The target is a DUF1795 domain-containing protein from Enterobacteriaceae.

Target sequence: MTKNTRLNFSEGSIAMPEGFSDHTVNMLVLGGPENSLINLSITRAQLKPGETLSGYVDQQLKILKQRLKEHRVLKRETARLGSGEQAIEGEQIAATHKQGGIVWQYQAAFQVNVDGLVLIFTLTSKQKPDAGQIQSWSDWLSSFVTRDI

Starting minibinder sequence: SRMEKEMNKLIEKFKDDPEKVEELKELKKLFAENDFDAEVEIEDGKVIINGYGPPDLKWLLASLVGTLYSVLMRN

Folding the sequences together gives this model.
């Protein structure tokens, strides 16, 4: 079955050639020494046929617990990507793990198309994010818009 | 693997920072144990990561990429 999928990047999109897969990781770095330990990333995953987002998150949390040192989920909650009628509901995990010291992560996952493409947004910090940083994270997620709608 | 070679370059680059070296060694082990492969470039103070790995481990990849960057950008 031929897929009519597009490879999206910051400058636009182009047809995804058959048989190719997208291995892009988008990395955003907060500049300045006052905020130096926060980064943001976007990674891409694929739900299996019939898999729900919540089932995917369940499976991924088990994998994280097995593979990351002292992985602890602090909160699992619903989250929104975008705003208004185009917003997509997904799941957010606040967690810590040990890598030298404590690593603080917020990870939010959203199924963004009918074919099961999942975007995973990750905030990583070596310090506990404060309320302003968490608000900025939520504002960032709300700024999402799709180009295909 | 390419990821192992890139991690070894980073470990050598930061050899005078023992804490960072230990963190990089732990990350190198995690990338290797999970069959992640990657191209890592450092250009103009930027770290560019193009990561590959098993489809089931994309959330783990997301966690590790953010963690690696935090180690690299720490003062």
């Amino acid at each position: 079955m031929t897929k009519n999928t597009r490879l999206n990047f910051s400058e636009g999109s182009i047809a995804m050639p058959e048989g190719f897969s997208d291995h892009t990781v988008n990395m955003l770095v907060l500049g300045g020494p006052e905020n130096s330990l926060i980064n943001l990333s976007i990674t891409r995953a694929q739900l299996k046929p019939g898999e729900t987002l919540s089932g995917y998150v369940d499976q991924q949390l088990k994998i994280l617990k097995q593979r990351l040192k002292e992985h602890r989920v602090l909160k699992r909650e619903t989250a929104r990507l975008g705003s208004g009628e185009q917003a997509i509901e997904g799941e957010q995990i606040a967690a810590t793990h040990k890598q030298g010291g404590i690593v603080w992560q917020y990870q939010a996952a959203f199924q963004v198309n009918v074919d099961g493409l999942v975007l995973i947004f990750t905030l990583t910090s070596k310090q506990k994010p404060d309320a302003g940083q968490i608000q900025s994270w939520s504002d960032w997620l709300s700024s999402f818009v799709t180009r295909d709608i | 693997s390419r990821m192992e070679k890139e991690m070894n370059k980073l470990i050598e680059k930061f050899k005078d920072d023992p804490e960072k070296v230990e963190e990089l060694k732990e990350l190198k082990k995690l990338f290797a144990e999970n069959d992640f492969d990657a191209e890592v470039e450092i250009e103009d103070g930027k770290v560019i990561i193009n990561g590959y790995g098993p489809p089931d481990l994309k959330w783990l990849l997301a966690s590790l990429v953010g963690t690696l960057y935090s180690v690299l950008m720490r003062n």

Every complex described here is a computer model, and every binding outcome is a prediction drawn from those models, not a measurement.

The first mutant, S63Y/S70E, is expected to hurt binding badly. In the starting design, both serines sit on the binder's third helix, where S63 hydrogen-bonds to the target's Q105 and Q107, and S70 to its N39. A bulky ring and a negative charge may fit poorly in their place, but the mutant has no reliable model to show it.

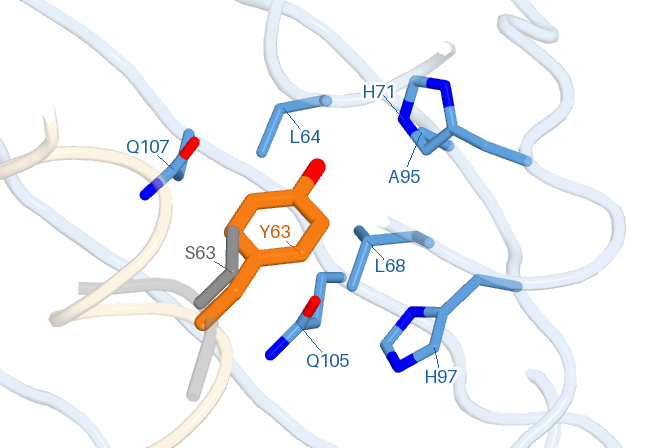
S63Y near the target's H97, Q105 and Q107, with the old side chain gray, the new one orange and target residues blue. Dashes in these pictures mark polar contacts in a single prediction; the description keeps to bonds found in a majority of the models.

L27F/L30Y/Y69T/V71P is also expected to do serious harm. Binder L27 normally rests against the target's Q99, and Y69 covers its M27, V29 and N39. No convincing complex forms, though losing that ring and putting proline in the third helix are both plausible causes.

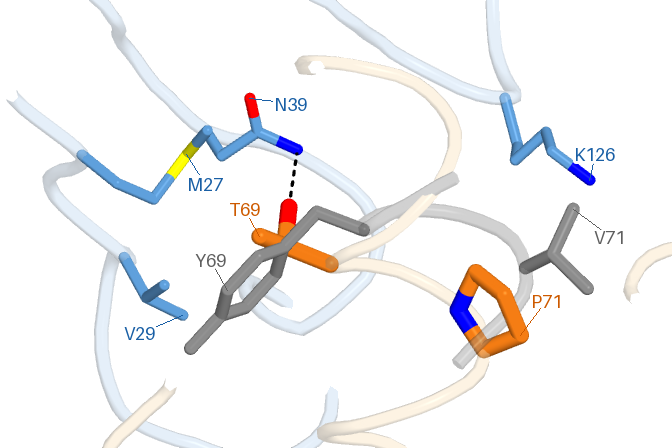
Y69T and V71P with the target's M27, V29, N39 and K126.

E23D, in the second helix, is expected to help. The glutamate reaches the target's K126 for a salt bridge. The shorter aspartate gives that up and hydrogen-bonds to the target's Q99 and G100 backbone, while binder E26 gains a salt bridge to target K69. A shorter reach seems to suit this target loop, and the mutant becomes the best design so far.

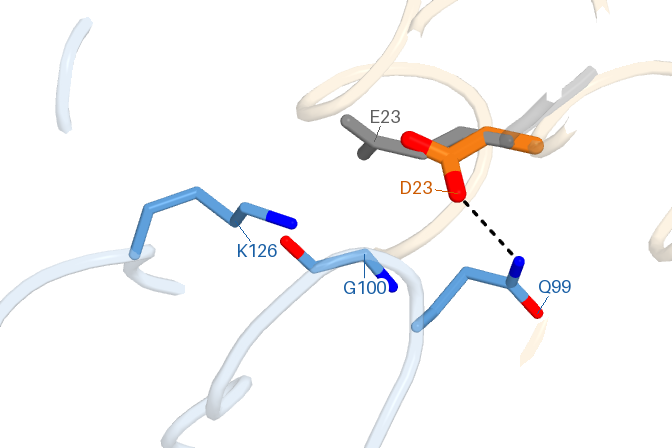
E23D beside the target's Q99, G100 and K126.

With L57K, predicted binding hardly moves. This loop leucine packs against the target's I63, whereas lysine lies near the like-charged R67. A new hydrogen bond from binder K58 to target H23 may compensate. The design keeps its leucine.

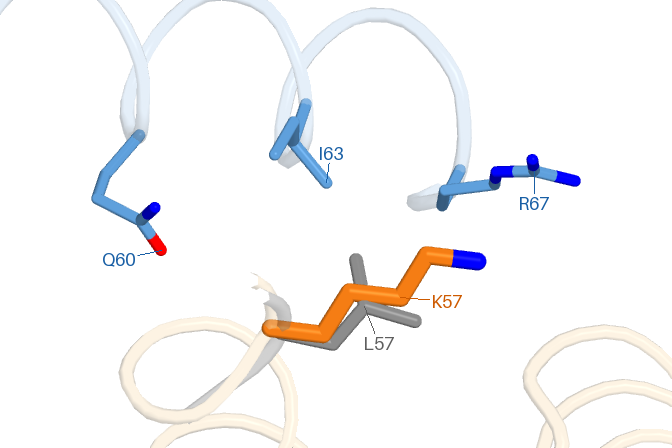
L57K with the target's Q60, I63 and R67.

Binding is expected to benefit from K29E/Y69H. Binder position 29 makes no lasting target contact either way. Histidine at 69 still covers the target's M27, V29 and N39, but trades tyrosine's hydrogen bond to the P33 backbone for one to N39. Binder K58 also gains a bond to the target's R44 backbone, and binder L64 settles against target L68. The compact, polar ring is the likelier contributor, though it isn't tested alone. Both substitutions are carried forward.

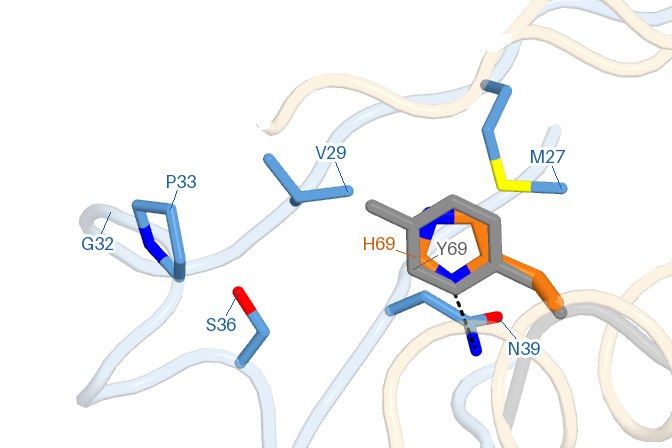
Y69H among the target's M27, V29, P33 and N39.

L27A/V65A/T67F/R74M is expected to hurt a great deal. F67 packs on the target's Q99 and V103 but cannot replace threonine's hydrogen bond to H97. A27 loses touch with target Q99, as do the hydrogen bonds from binder D23 and E26. M74 removes a positive charge near the target's K126, but that apparently cannot offset the lost polar network.

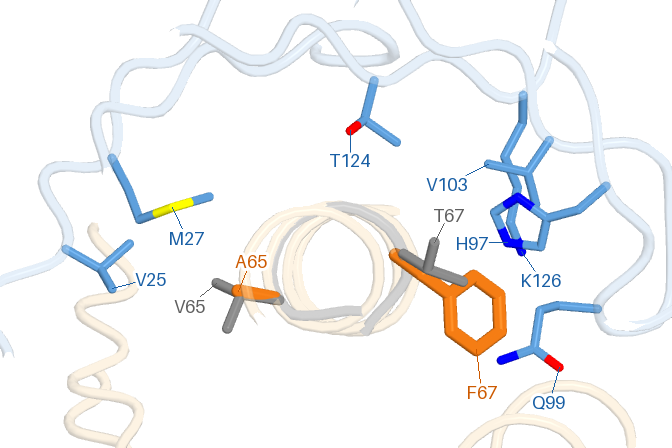
T67F and V65A with the target's V25, M27, H97, Q99 and V103.

A large loss is predicted for G53S/K58Q/G66Q/H69W, which yields no dependable complex. Binder G66 lies close enough to the target's N39 to bond through its backbone, and H69 meets the same residue. Enlarging both could crowd that patch, while Q58 might lose lysine's hold on the target's R44 backbone.

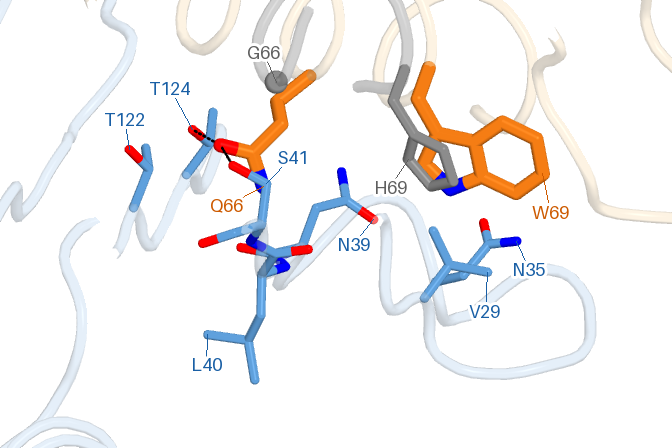
G66Q and H69W near the target's V29, N39, S41 and T122.

L57E/K58F is expected to hurt sharply. E57 only grazes the target's Q60 and R67, giving up leucine's packing on I63 without forming a salt bridge. F58 lies against the target's H23 and A45, but its ring cannot supply lysine's hydrogen bond to R44. Either loss could matter.

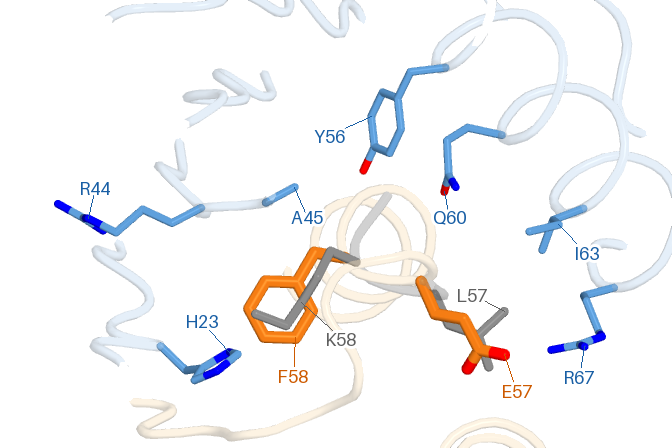
K58F and L57E with the target's H23, R44, A45, I63 and R67.

A38I/E43K/L57K/N75Q is expected to help. The contacts don't explain why: binder positions 38, 43 and 75 stay clear of the target, and K57, neutral when tried earlier, again sits near target R67. Isoleucine might stabilize the binder's first strand, but that is a guess. This is now the best design so far.

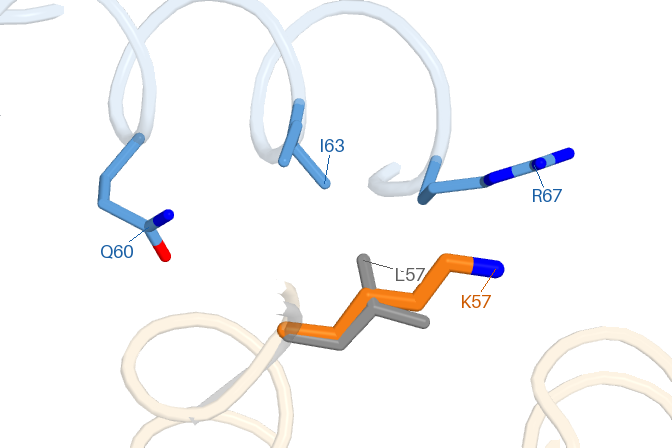
L57K alongside the target's Q60, I63 and R67.

P55E/T67V/H69Y/S70E is expected to make little difference. Binder E55 gains a hydrogen bond to the target's Q46 backbone, and Y69 finds one to the G31 backbone. Meanwhile, hydrogen bonds to the target's H97 and N39 disappear, and binder D23 lets go of Q99 and G100. Gains and losses appear to cancel, and nothing is kept.

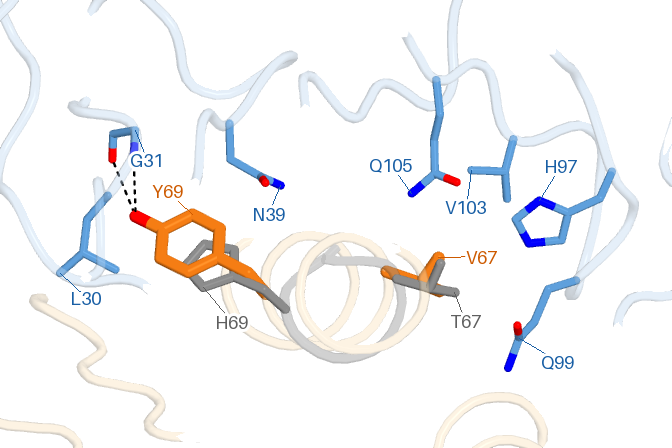
H69Y and T67V with the target's L30, G31, N39, H97 and V103.

The prediction for Y52A/G53L/K58Y/H69A is much weaker binding. Binder positions 52 and 53 have little contact to lose. Y58 packs on the target's H23 and A45 without bonding to R44, and A69 loses both the packing on target V29 and the hydrogen bond to N39. Binder W59 also slips off target I93, suggesting that the disturbance spreads.

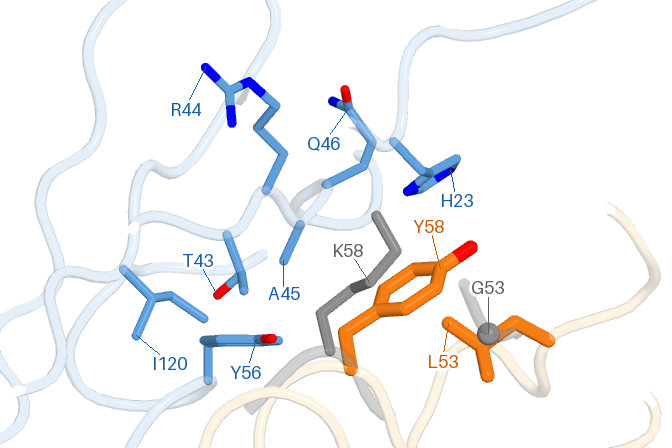
K58Y and G53L near the target's H23, T43, R44 and A45.

G66H alone is expected to hurt severely, leaving no credible complex. Glycine lets the third helix approach the target's strands and bond to N39 through its backbone. There is probably no room for a ring here.

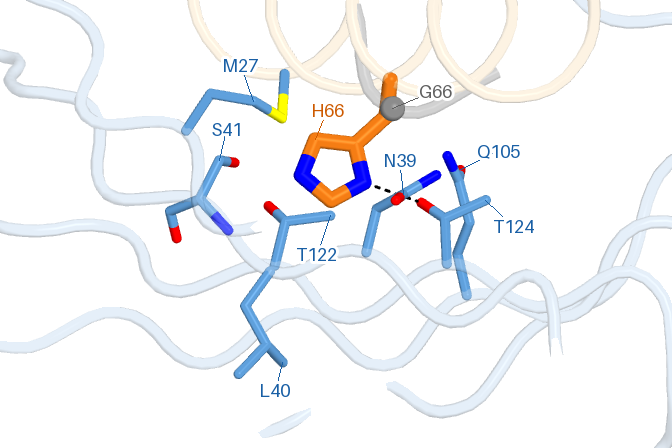
G66H facing the target's N39, S41, Q105, T122 and T124.

E26Y/N34R/D56Q/K58L is expected to be very damaging and also gives no trustworthy model. It removes the binder side chains that bond to the target's K69 and Q99 (E26), R67 (N34) and R44 (K58). Arginine at 34 could also repel target R67, but no one substitution can be singled out.

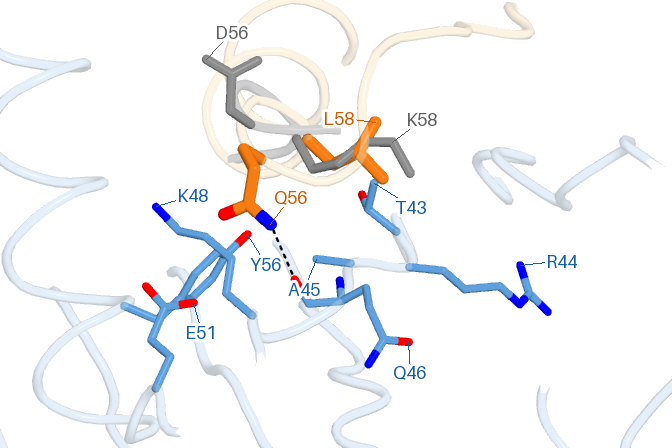
K58L and D56Q with the target's T43, R44, A45 and K48.

L30I/I49R/Y52F/G66S is expected to hurt heavily. It does add contacts: binder S66 hydrogen-bonds to the target's S41, and the second strand pairs backbone to backbone with target H23 and V25. However, binder K58 loses its bond to target R44, and S70 its bond to N39. Even serine at 66 may displace the helix, though the other substitutions could be responsible.

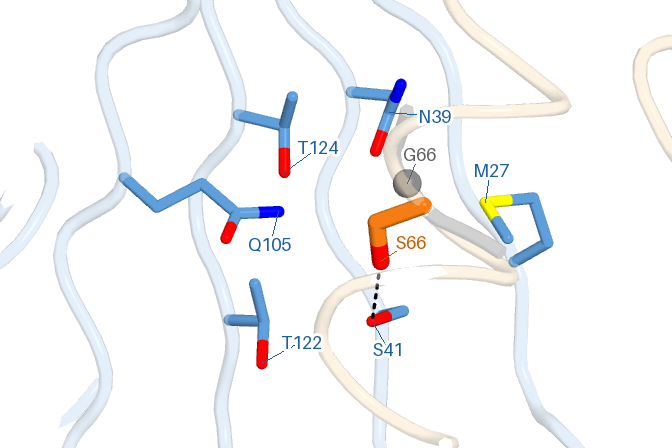
G66S among the target's M27, N39, S41 and T122.

D56N is expected to neither help nor hurt. This binder loop residue bonds to the target's Q60 through its backbone, which asparagine does equally well. Its charge seems unimportant, and aspartate stays.

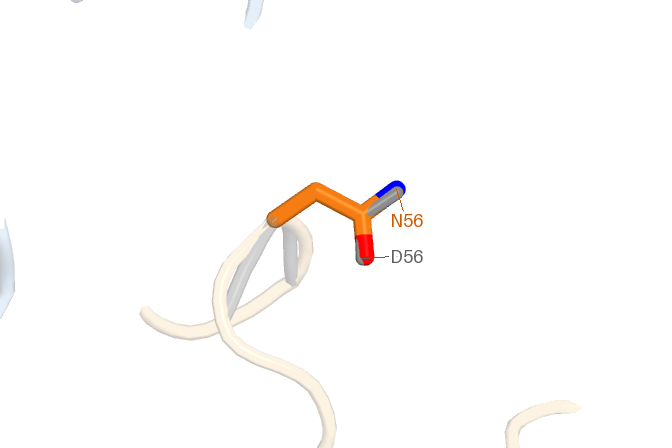
D56N, with no target residue near enough to be drawn.

For D56Q/L64P, the expected harm is large. Q56 preserves the backbone bond to target Q60, but P64 loses leucine's packing on target L68, and binder D23 loses its side-chain bonds to the target's Q99 and G100. Proline in the middle of the main binding helix is the stronger suspect.

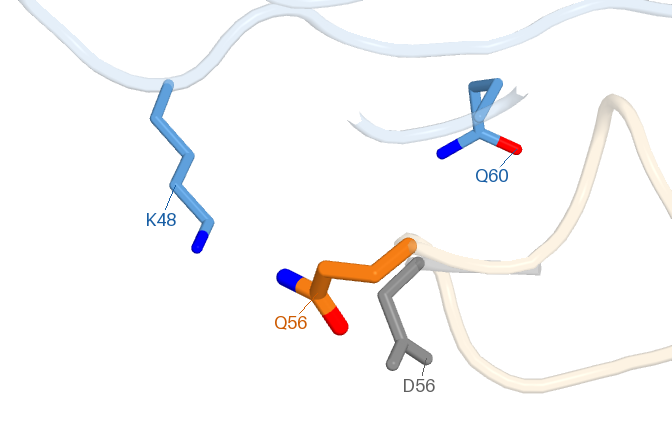
D56Q with the target's K48 and Q60.

L64M leaves predicted binding about the same. Methionine only brushes the target's L68, while binder S63 picks up a hydrogen bond to target Q107. A helix-friendly hydrophobic residue seems sufficient, and leucine is retained.

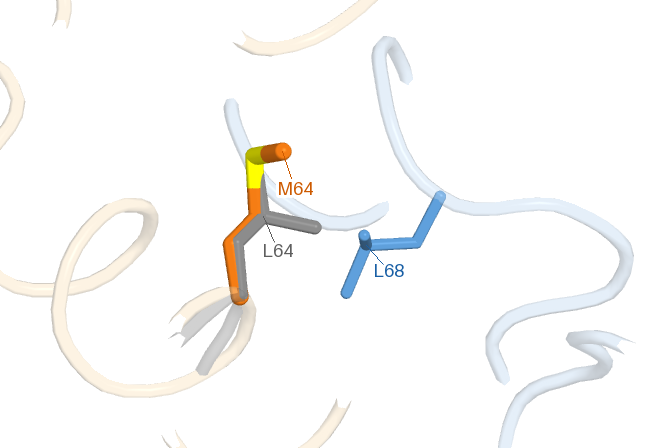
L64M next to the target's L68.

K58D is expected to hurt. Aspartate hydrogen-bonds to the target's Y56 but gives up lysine's packing on T43 and its bond to the R44 backbone. Nearby, binder A62 also leaves target T43. Lysine's long chain and hydrogen-donating tip seem to suit this spot, consistent with the poorer predictions for every mutant that replaces it.

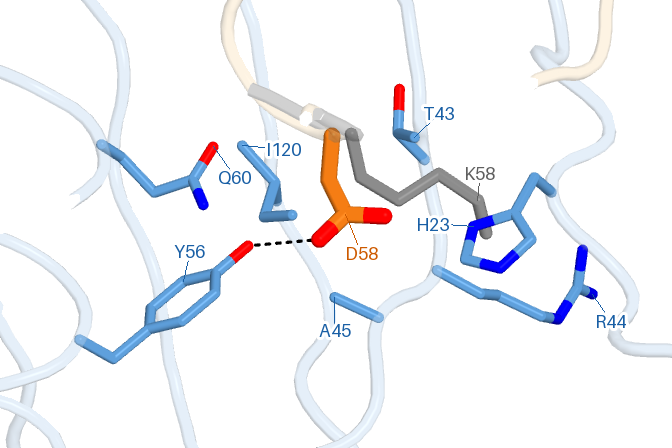
K58D with the target's T43, R44, A45, Y56 and Q60.

The best design overall carries E23D/K29E/A38I/E43K/L57K/Y69H/N75Q. Its modeled interface is confident, and it is predicted to bind far better than the starting design.

Final sequence: SRMEKEMNKLIEKFKDDPEKVEDLKELKELFAENDFDIEVEIKDGKVIINGYGPPDKKWLLASLVGTLHSVLMRQ

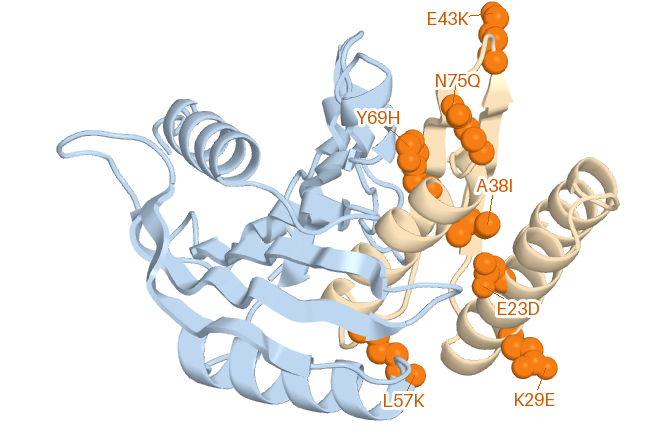
The final complex, with the target pale blue, the binder pale orange and side chains that differ from the start as orange spheres.

The predictions favor a binder that lays an unbroken helix against the target's strands. Binder W59 sits in a largely hydrophobic pocket lined by the target's Y56, V57, L64, I93, A109 and I120, and binder L60 packs along the neighboring target helix, although neither is varied here. Along the binding helix, the models favor lysine at 58, glycine at 66, leucine or methionine at 64, and a ring at 69, with histidine in the best design. Small polar residues at 63, 67 and 70 bond to the target's Q105, H97 and N39, though those at 67 and 70 can be traded away when other contacts compensate. On the second helix, a short aspartate at 23 and glutamate at 26 hold the target's Q99 loop and K69.

Binder positions 56 and 57 look more forgiving. The predictions argue against bulk at 66, replacing K58, proline in the binding helix, and giving up several hydrogen bonds for hydrophobic packing alone.